# Binding an arginine-rich helical surface of a ClbS/DfsB family protein

An arginine lies in the middle of the site examined here, with a nonpolar patch on one side and further basic residues on the other. It belongs to a ClbS/DfsB family four-helix bundle protein from Chloroflexota, which served as the target for a minibinder of 75 residues.

Target sequence: MPKIQKDIFLARLMRERDKFELLLNRVGYTRRMTLKGVSGKWSIKDMLAHILAYELYIADRMNEILHGETYAPCRTQNALDAFLDEFGYPDFGSPLLDDDGPNEWVTEKYKNVPLEDVVAQELQAFASIIASFEKMSEEVLNQHNFFDRVANNTYRHYREHSSDIRRWLRSNTAYNRW

Starting binder sequence: MKLKELLNLEGVSMLQDGNSIMVLLEPENLKELIEEMKKAGAESIEAVITDDGRAIADAIFTDENVQKFIDEIEQ

All structures and outcomes described here were computed rather than measured. A script chose the replacements, and each design was compared with its parent, the best design up to that point.

The central arginine, R12, shared a helix with target D7, I8, A11, R15, E16 and K19, while Y155, R156 and R159 came from a helix much later in the chain. The binder faced them with four strands, carrying positions 13, 15 and 17 on the first, 20, 22 and 24 on the second, 46 on the third, and 54, 56 and 58 on the fourth.

## The basic cluster and the nonpolar patch

The first design carried D17P/V23I. Binder D17 had formed salt bridges with target R156 and R159 and a hydrogen bond with Y155, whereas V23 only grazed target I8. The predicted outcome was a loss of affinity, and the parent was kept. The variant could not be placed reliably on the target. Proline has no charge to offer the arginines and may also distort the strand, although a contribution from V23I could not be excluded.

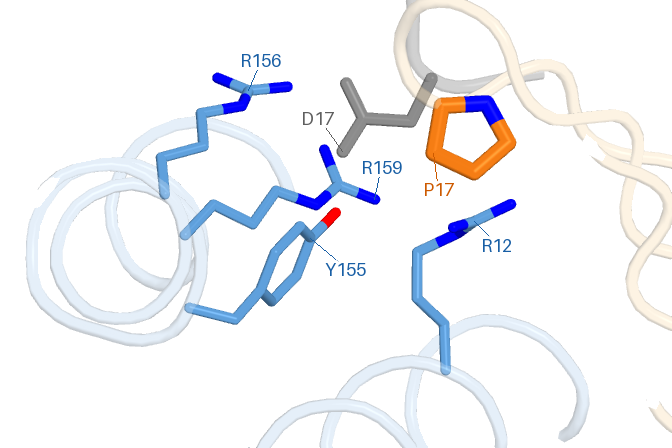
D17P, laid onto the parent's pose beside target R12, Y155, R156 and R159, with the old side chain in gray, the new one in orange and target residues in blue. These views use one predicted model apiece and draw its polar contacts as dashes; the text counts only contacts that most of the models share.

L24P replaced a second-strand leucine that rested against target I8. In predicted binding, the advantage lay with the parent by a wide margin. No dependable binding arrangement emerged. Proline lacks the backbone NH used in strand pairing, so the damage may have involved the sheet as well as the nonpolar contact.

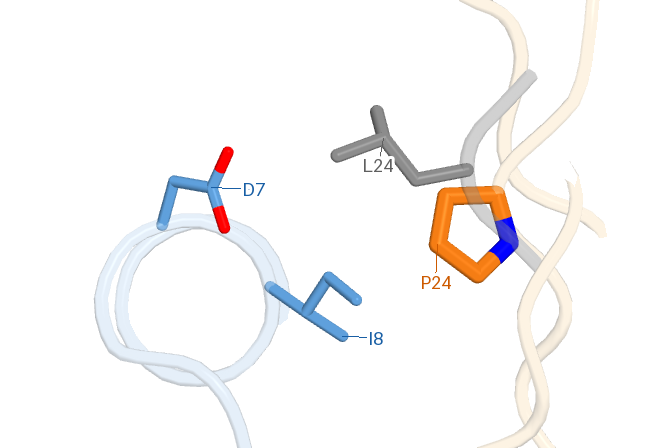
L24P with target D7 and I8.

D17E/D58E lengthened two acidic side chains by one methylene each. Binder D17 had engaged target Y155, R156 and R159, and D58 had paired with K19. The resulting binder was predicted to grip the target far more firmly, and it became the parent. E17 retained the Y155 hydrogen bond and the R156 salt bridge, and lay against R12 and R159, though it no longer formed a salt bridge with the latter. E58 bridged to R12 and R15 as well as K19, despite approaching the like charge of target E16. Nearby, binder E46 gave up its salt bridge with K19 and settled against R15. Longer reach into the basic surface probably helped, but the gain could not be divided between the replacements.

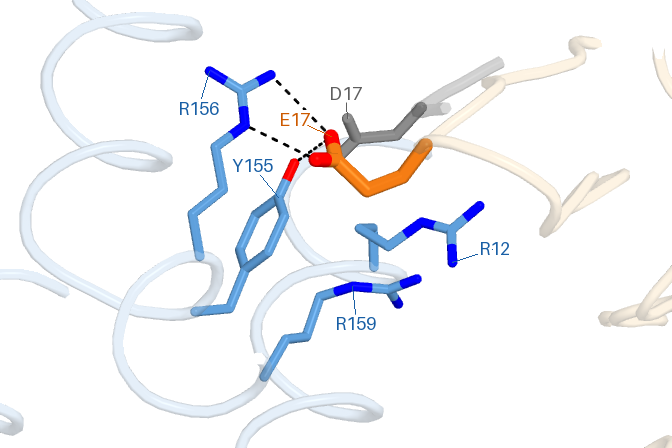
D17E with target R12, Y155, R156 and R159.

S20Q/E58A altered two neighbours of target R12. Binder S20 had hydrogen-bonded to it, and E58 had formed salt bridges with it and with R15 and K19. A large loss of affinity was predicted, and the design was set aside. Its position on the target was uncertain. Alanine cannot compensate the basic cluster, and glutamine may be too long for the serine's place; either could have been responsible.

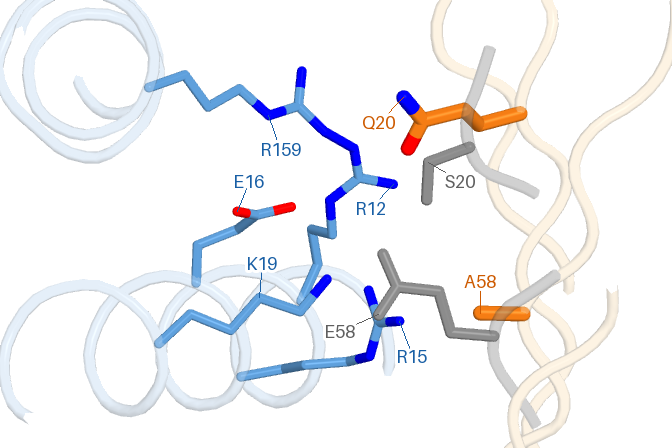
S20Q/E58A with target R12, R15, E16, K19 and R159.

E17S shortened and neutralized the binder glutamate lying among target R12, Y155, R156 and R159. The computed comparison strongly favored the parent. No trustworthy complex was obtained. As a lone replacement, it showed that this position mattered in its own right, presumably because serine supplies neither the charge nor the reach to engage R156.

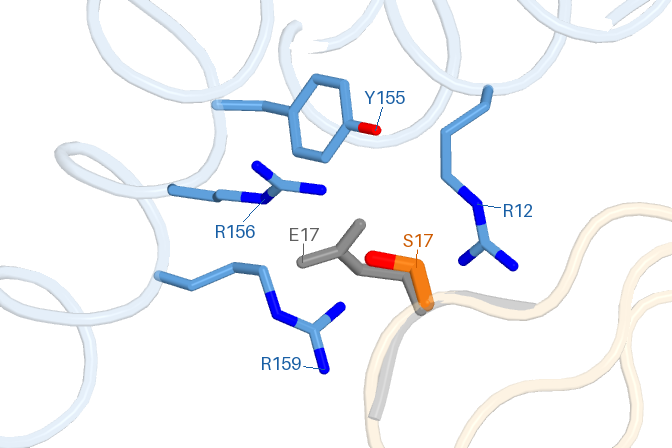
E17S, laid onto the parent's pose, with target R12, Y155, R156 and R159.

## The centre and margins of the sheet

M22V changed a second-strand methionine that extended across target I8, A11, R12 and R15. The variant was modelled as holding the target much less firmly and was discarded. Valine still touched I8 and R12 but no longer reached A11 or R15. Binder L15 also lost its contact with F9 and its backbone hydrogen bond to R12. New salt bridges from binder E17 to R12 and E46 to K19 evidently did not compensate for a side chain that was probably too short.

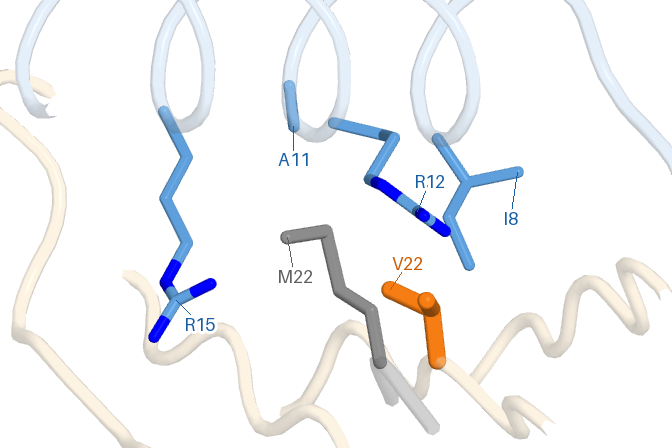
M22V with target I8, A11, R12 and R15.

E17R/I21L reversed the charge of the binder residue paired with target R156 and exchanged an isoleucine that scarcely met R12. The prediction was a steep fall in affinity, leaving the parent in place. The binding mode could not be assigned with confidence. An arginine facing R156 and R159 would be expected to repel them, although the effect of I21L was not separated.

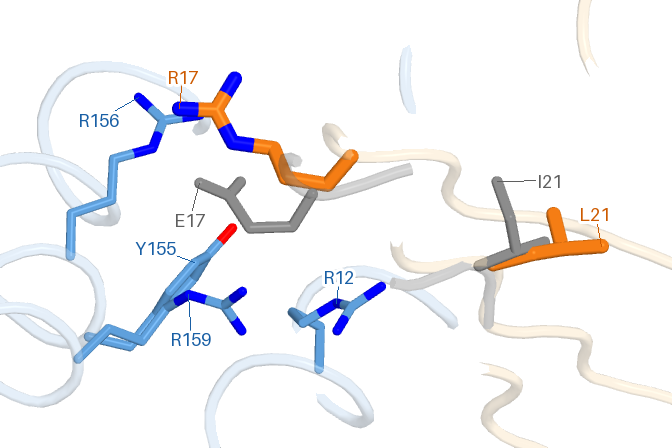
E17R/I21L, laid onto the parent's pose, with target R12, Y155, R156 and R159.

R54M replaced the fourth-strand arginine that lay against target D7 and formed a salt bridge with it. The parent had the advantage in predicted binding. Methionine made no persistent contact with the target, which suggested that a long side chain needed a positive charge to be useful at this acidic margin.

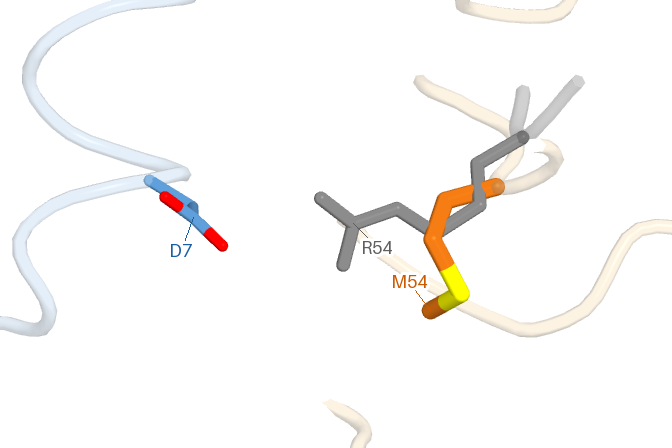
R54M with target D7.

L15I exchanged one isomer for another on the first strand, where leucine touched target I4, I8, F9 and R12 and made a backbone hydrogen bond with R12. The variant was expected to grip about as firmly as the parent, which was retained. Isoleucine preserved all these contacts, although binder E17 ceased to rest on R12. The exact branching at position 15 appeared unimportant.

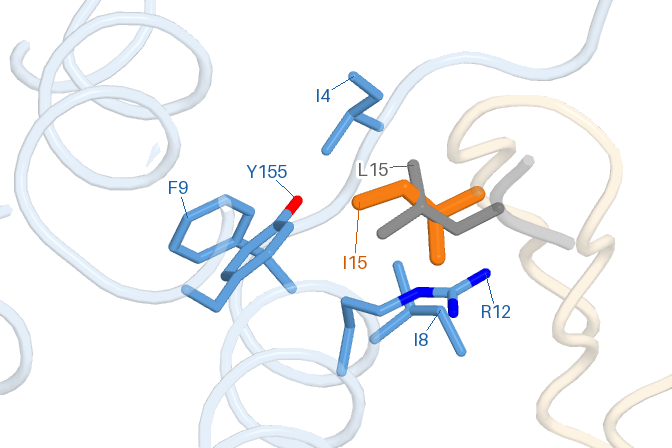
L15I with target I4, I8, F9, R12 and Y155.

L24T/E58D replaced the binder leucine lying against target D7 and I8 and shortened the glutamate that bridged R12, R15 and K19. A large drop in affinity was computed, and neither replacement was kept. T24 touched only I8, while D58 paired with R12 and R15 but missed K19. Binder S13 gained a hydrogen bond to Q5, but the R54 salt bridge with D7, the S20 backbone hydrogen bond to R12 and the packing of E46 on R15 disappeared. The shorter side chains may together have loosened the fit across the sheet.

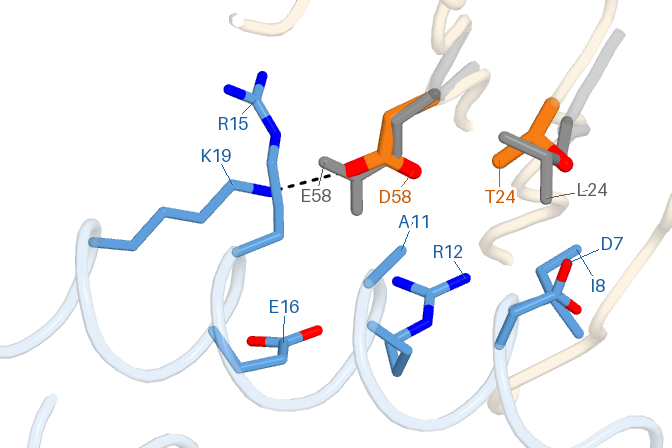
L24T/E58D with target D7, I8, A11, R12, R15, E16 and K19.

## The surface around I8 and R12

L15Q introduced an amide where the binder's leucine had met target I4, I8, F9 and R12. Predicted binding was effectively tied, so the parent stood. Glutamine gave up I4 and F9 but stayed against I8 and R12, and it hydrogen-bonded to R12 and Y155. Elsewhere, binder E46 regained its salt bridge with K19, while some packing against R15 and R159 was lost. Polar contacts apparently could substitute for nonpolar ones here.

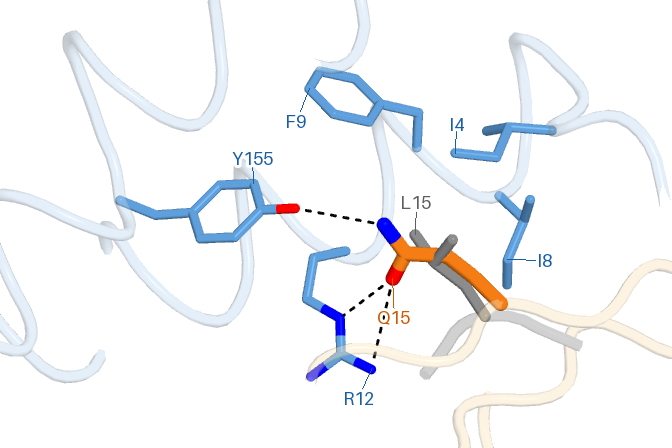
L15Q with target I4, I8, F9, R12 and Y155.

M22L placed a branched side chain where the binder's methionine had spanned target I8, A11, R12 and R15. This design was predicted to hold the target more firmly and became the new parent. Leucine maintained contact with I8, A11 and R12, but neither it nor binder E46 packed against R15. The contacts alone did not explain the gain. One possibility is that leucine, unlike valine, still reached A11, while being less flexible than methionine.

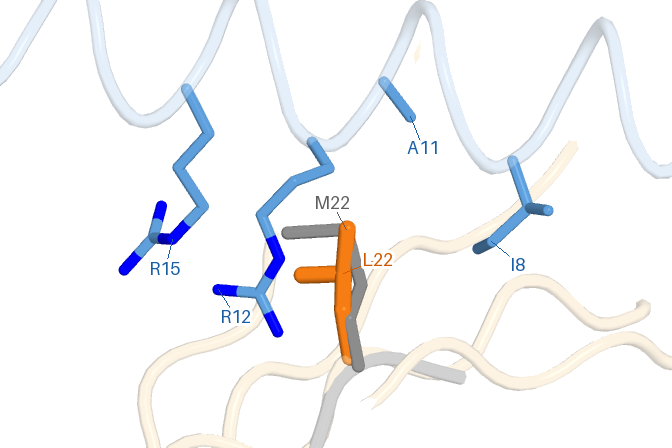
M22L with target I8, A11, R12 and R15.

L15F/E17M made the first strand more hydrophobic. In the parent, L15 touched target I8, F9 and R12, and E17 engaged R12, Y155, R156 and R159. The predicted outcome was a large loss of affinity, and the design was dropped. The binder adopted a different pose, with F15 against Q5 and I8 and M17 against F9 and F147. Removal of the acid at position 17 was a plausible cause, given E17S, but the bulky phenylalanine may have contributed.

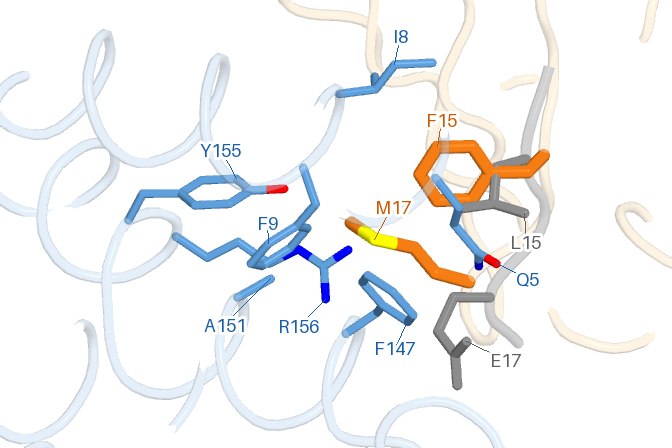
L15F/E17M, with the old binder laid onto the new pose, beside target Q5, I8, F9, F147, A151, Y155 and R156.

L15D put a negative charge in place of the binder leucine adjoining target I8, F9 and R12. The advantage in computed binding went to the variant, which was carried forward. Aspartate lost F9 but kept the I8 contact and the backbone hydrogen bond to R12, and it added a salt bridge with that arginine. Binder E46 packed against R15 again, while E17 lost its hydrogen bond to Y155. Since isoleucine and glutamine had made little difference, charge pairing with R12 was the likeliest source of the gain.

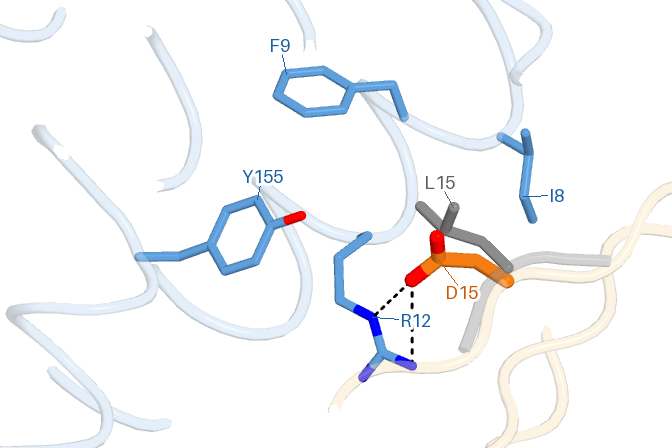
L15D with target I8, F9, R12 and Y155.

L22V shortened the binder leucine seated against target I8, A11 and R12. The modelled grip was weaker, and leucine was retained. Valine touched only R12, and binder E17 lost its packing against the same residue. As with M22V, the side chain seemed too short to cover the nonpolar patch.

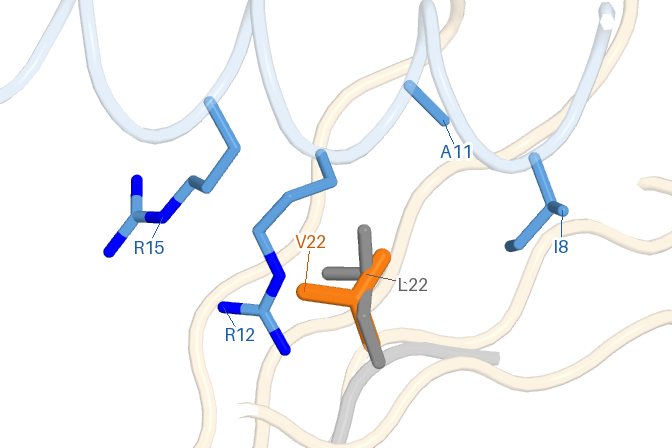
L22V with target I8, A11, R12 and R15.

L22F instead enlarged the same leucine, between target I8, A11 and R12. Affinity was predicted to fall sharply, so the parent remained. The pose shifted, leaving phenylalanine in contact with R12 alone. Binder E17 gained a salt bridge with R12 and a hydrogen bond to Y155 but lost its hold on R159, and D15 lost its backbone hydrogen bond to R12. The ring was probably too bulky for the space leucine had occupied.

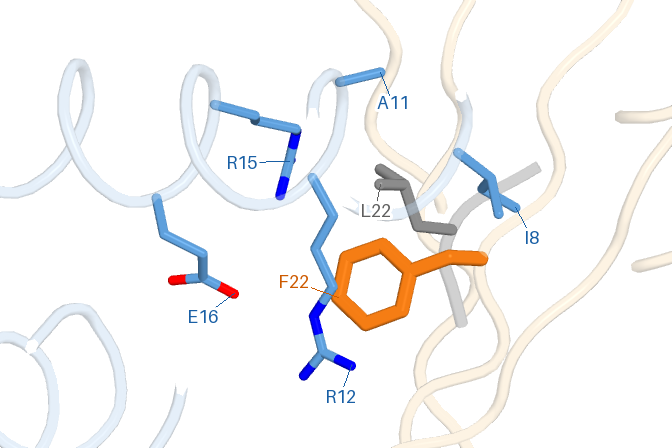
L22F with target I8, A11, R12, R15 and E16.

## The third strand and R15

E46Q neutralized a binder glutamate that lay against target R15 and formed a salt bridge with it. Neither design had a clear advantage in predicted binding, and the parent was kept. Glutamine hydrogen-bonded to R15 instead. The charge may have been dispensable because binder E58 also paired with this arginine.

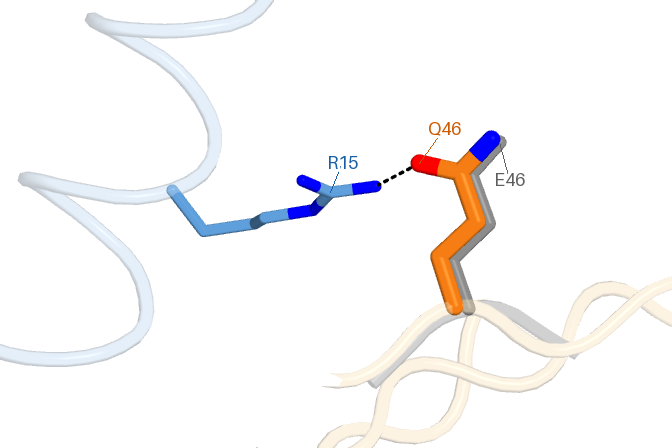
E46Q with target R15.

## The interface as a whole

The best design carried L15D/D17E/M22L/D58E. It was predicted to bind far better than the starting binder, and its interface was modelled with confidence.

Final binder sequence: MKLKELLNLEGVSMDQEGNSILVLLEPENLKELIEEMKKAGAESIEAVITDDGRAIAEAIFTDENVQKFIDEIEQ

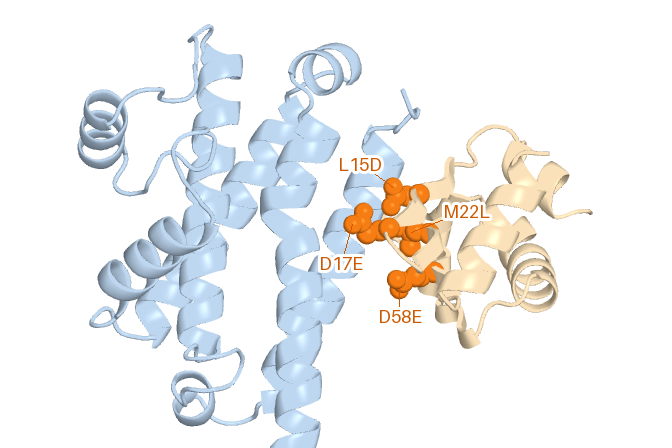
The final complex, with the target in pale blue, the binder in pale orange and the side chains that differ from the start as orange spheres.

Overall, the predictions favored acidic side chains arranged around a compact nonpolar centre. On the binder, these were aspartate at position 15 to pair with target R12, glutamate at 17 to engage R156 and lie against Y155 and R159, and glutamate at 58 to span R12, R15 and K19, although position 58 was never varied alone. Leucine at 22 best suited I8, A11 and R12. The favored design also kept leucine at 24 against I8, serine at 20 hydrogen-bonded to R12, and arginine at 54 opposite D7. Position 46 accepted an acid or an amide, and position 15 tolerated leucine, isoleucine or glutamine, though without the predicted benefit of aspartate.

The predictions disfavored every design lacking an acid at 17 or 58, valine or phenylalanine at 22, proline or a threonine paired with E58D at 24, and removal of the positive charge at 54.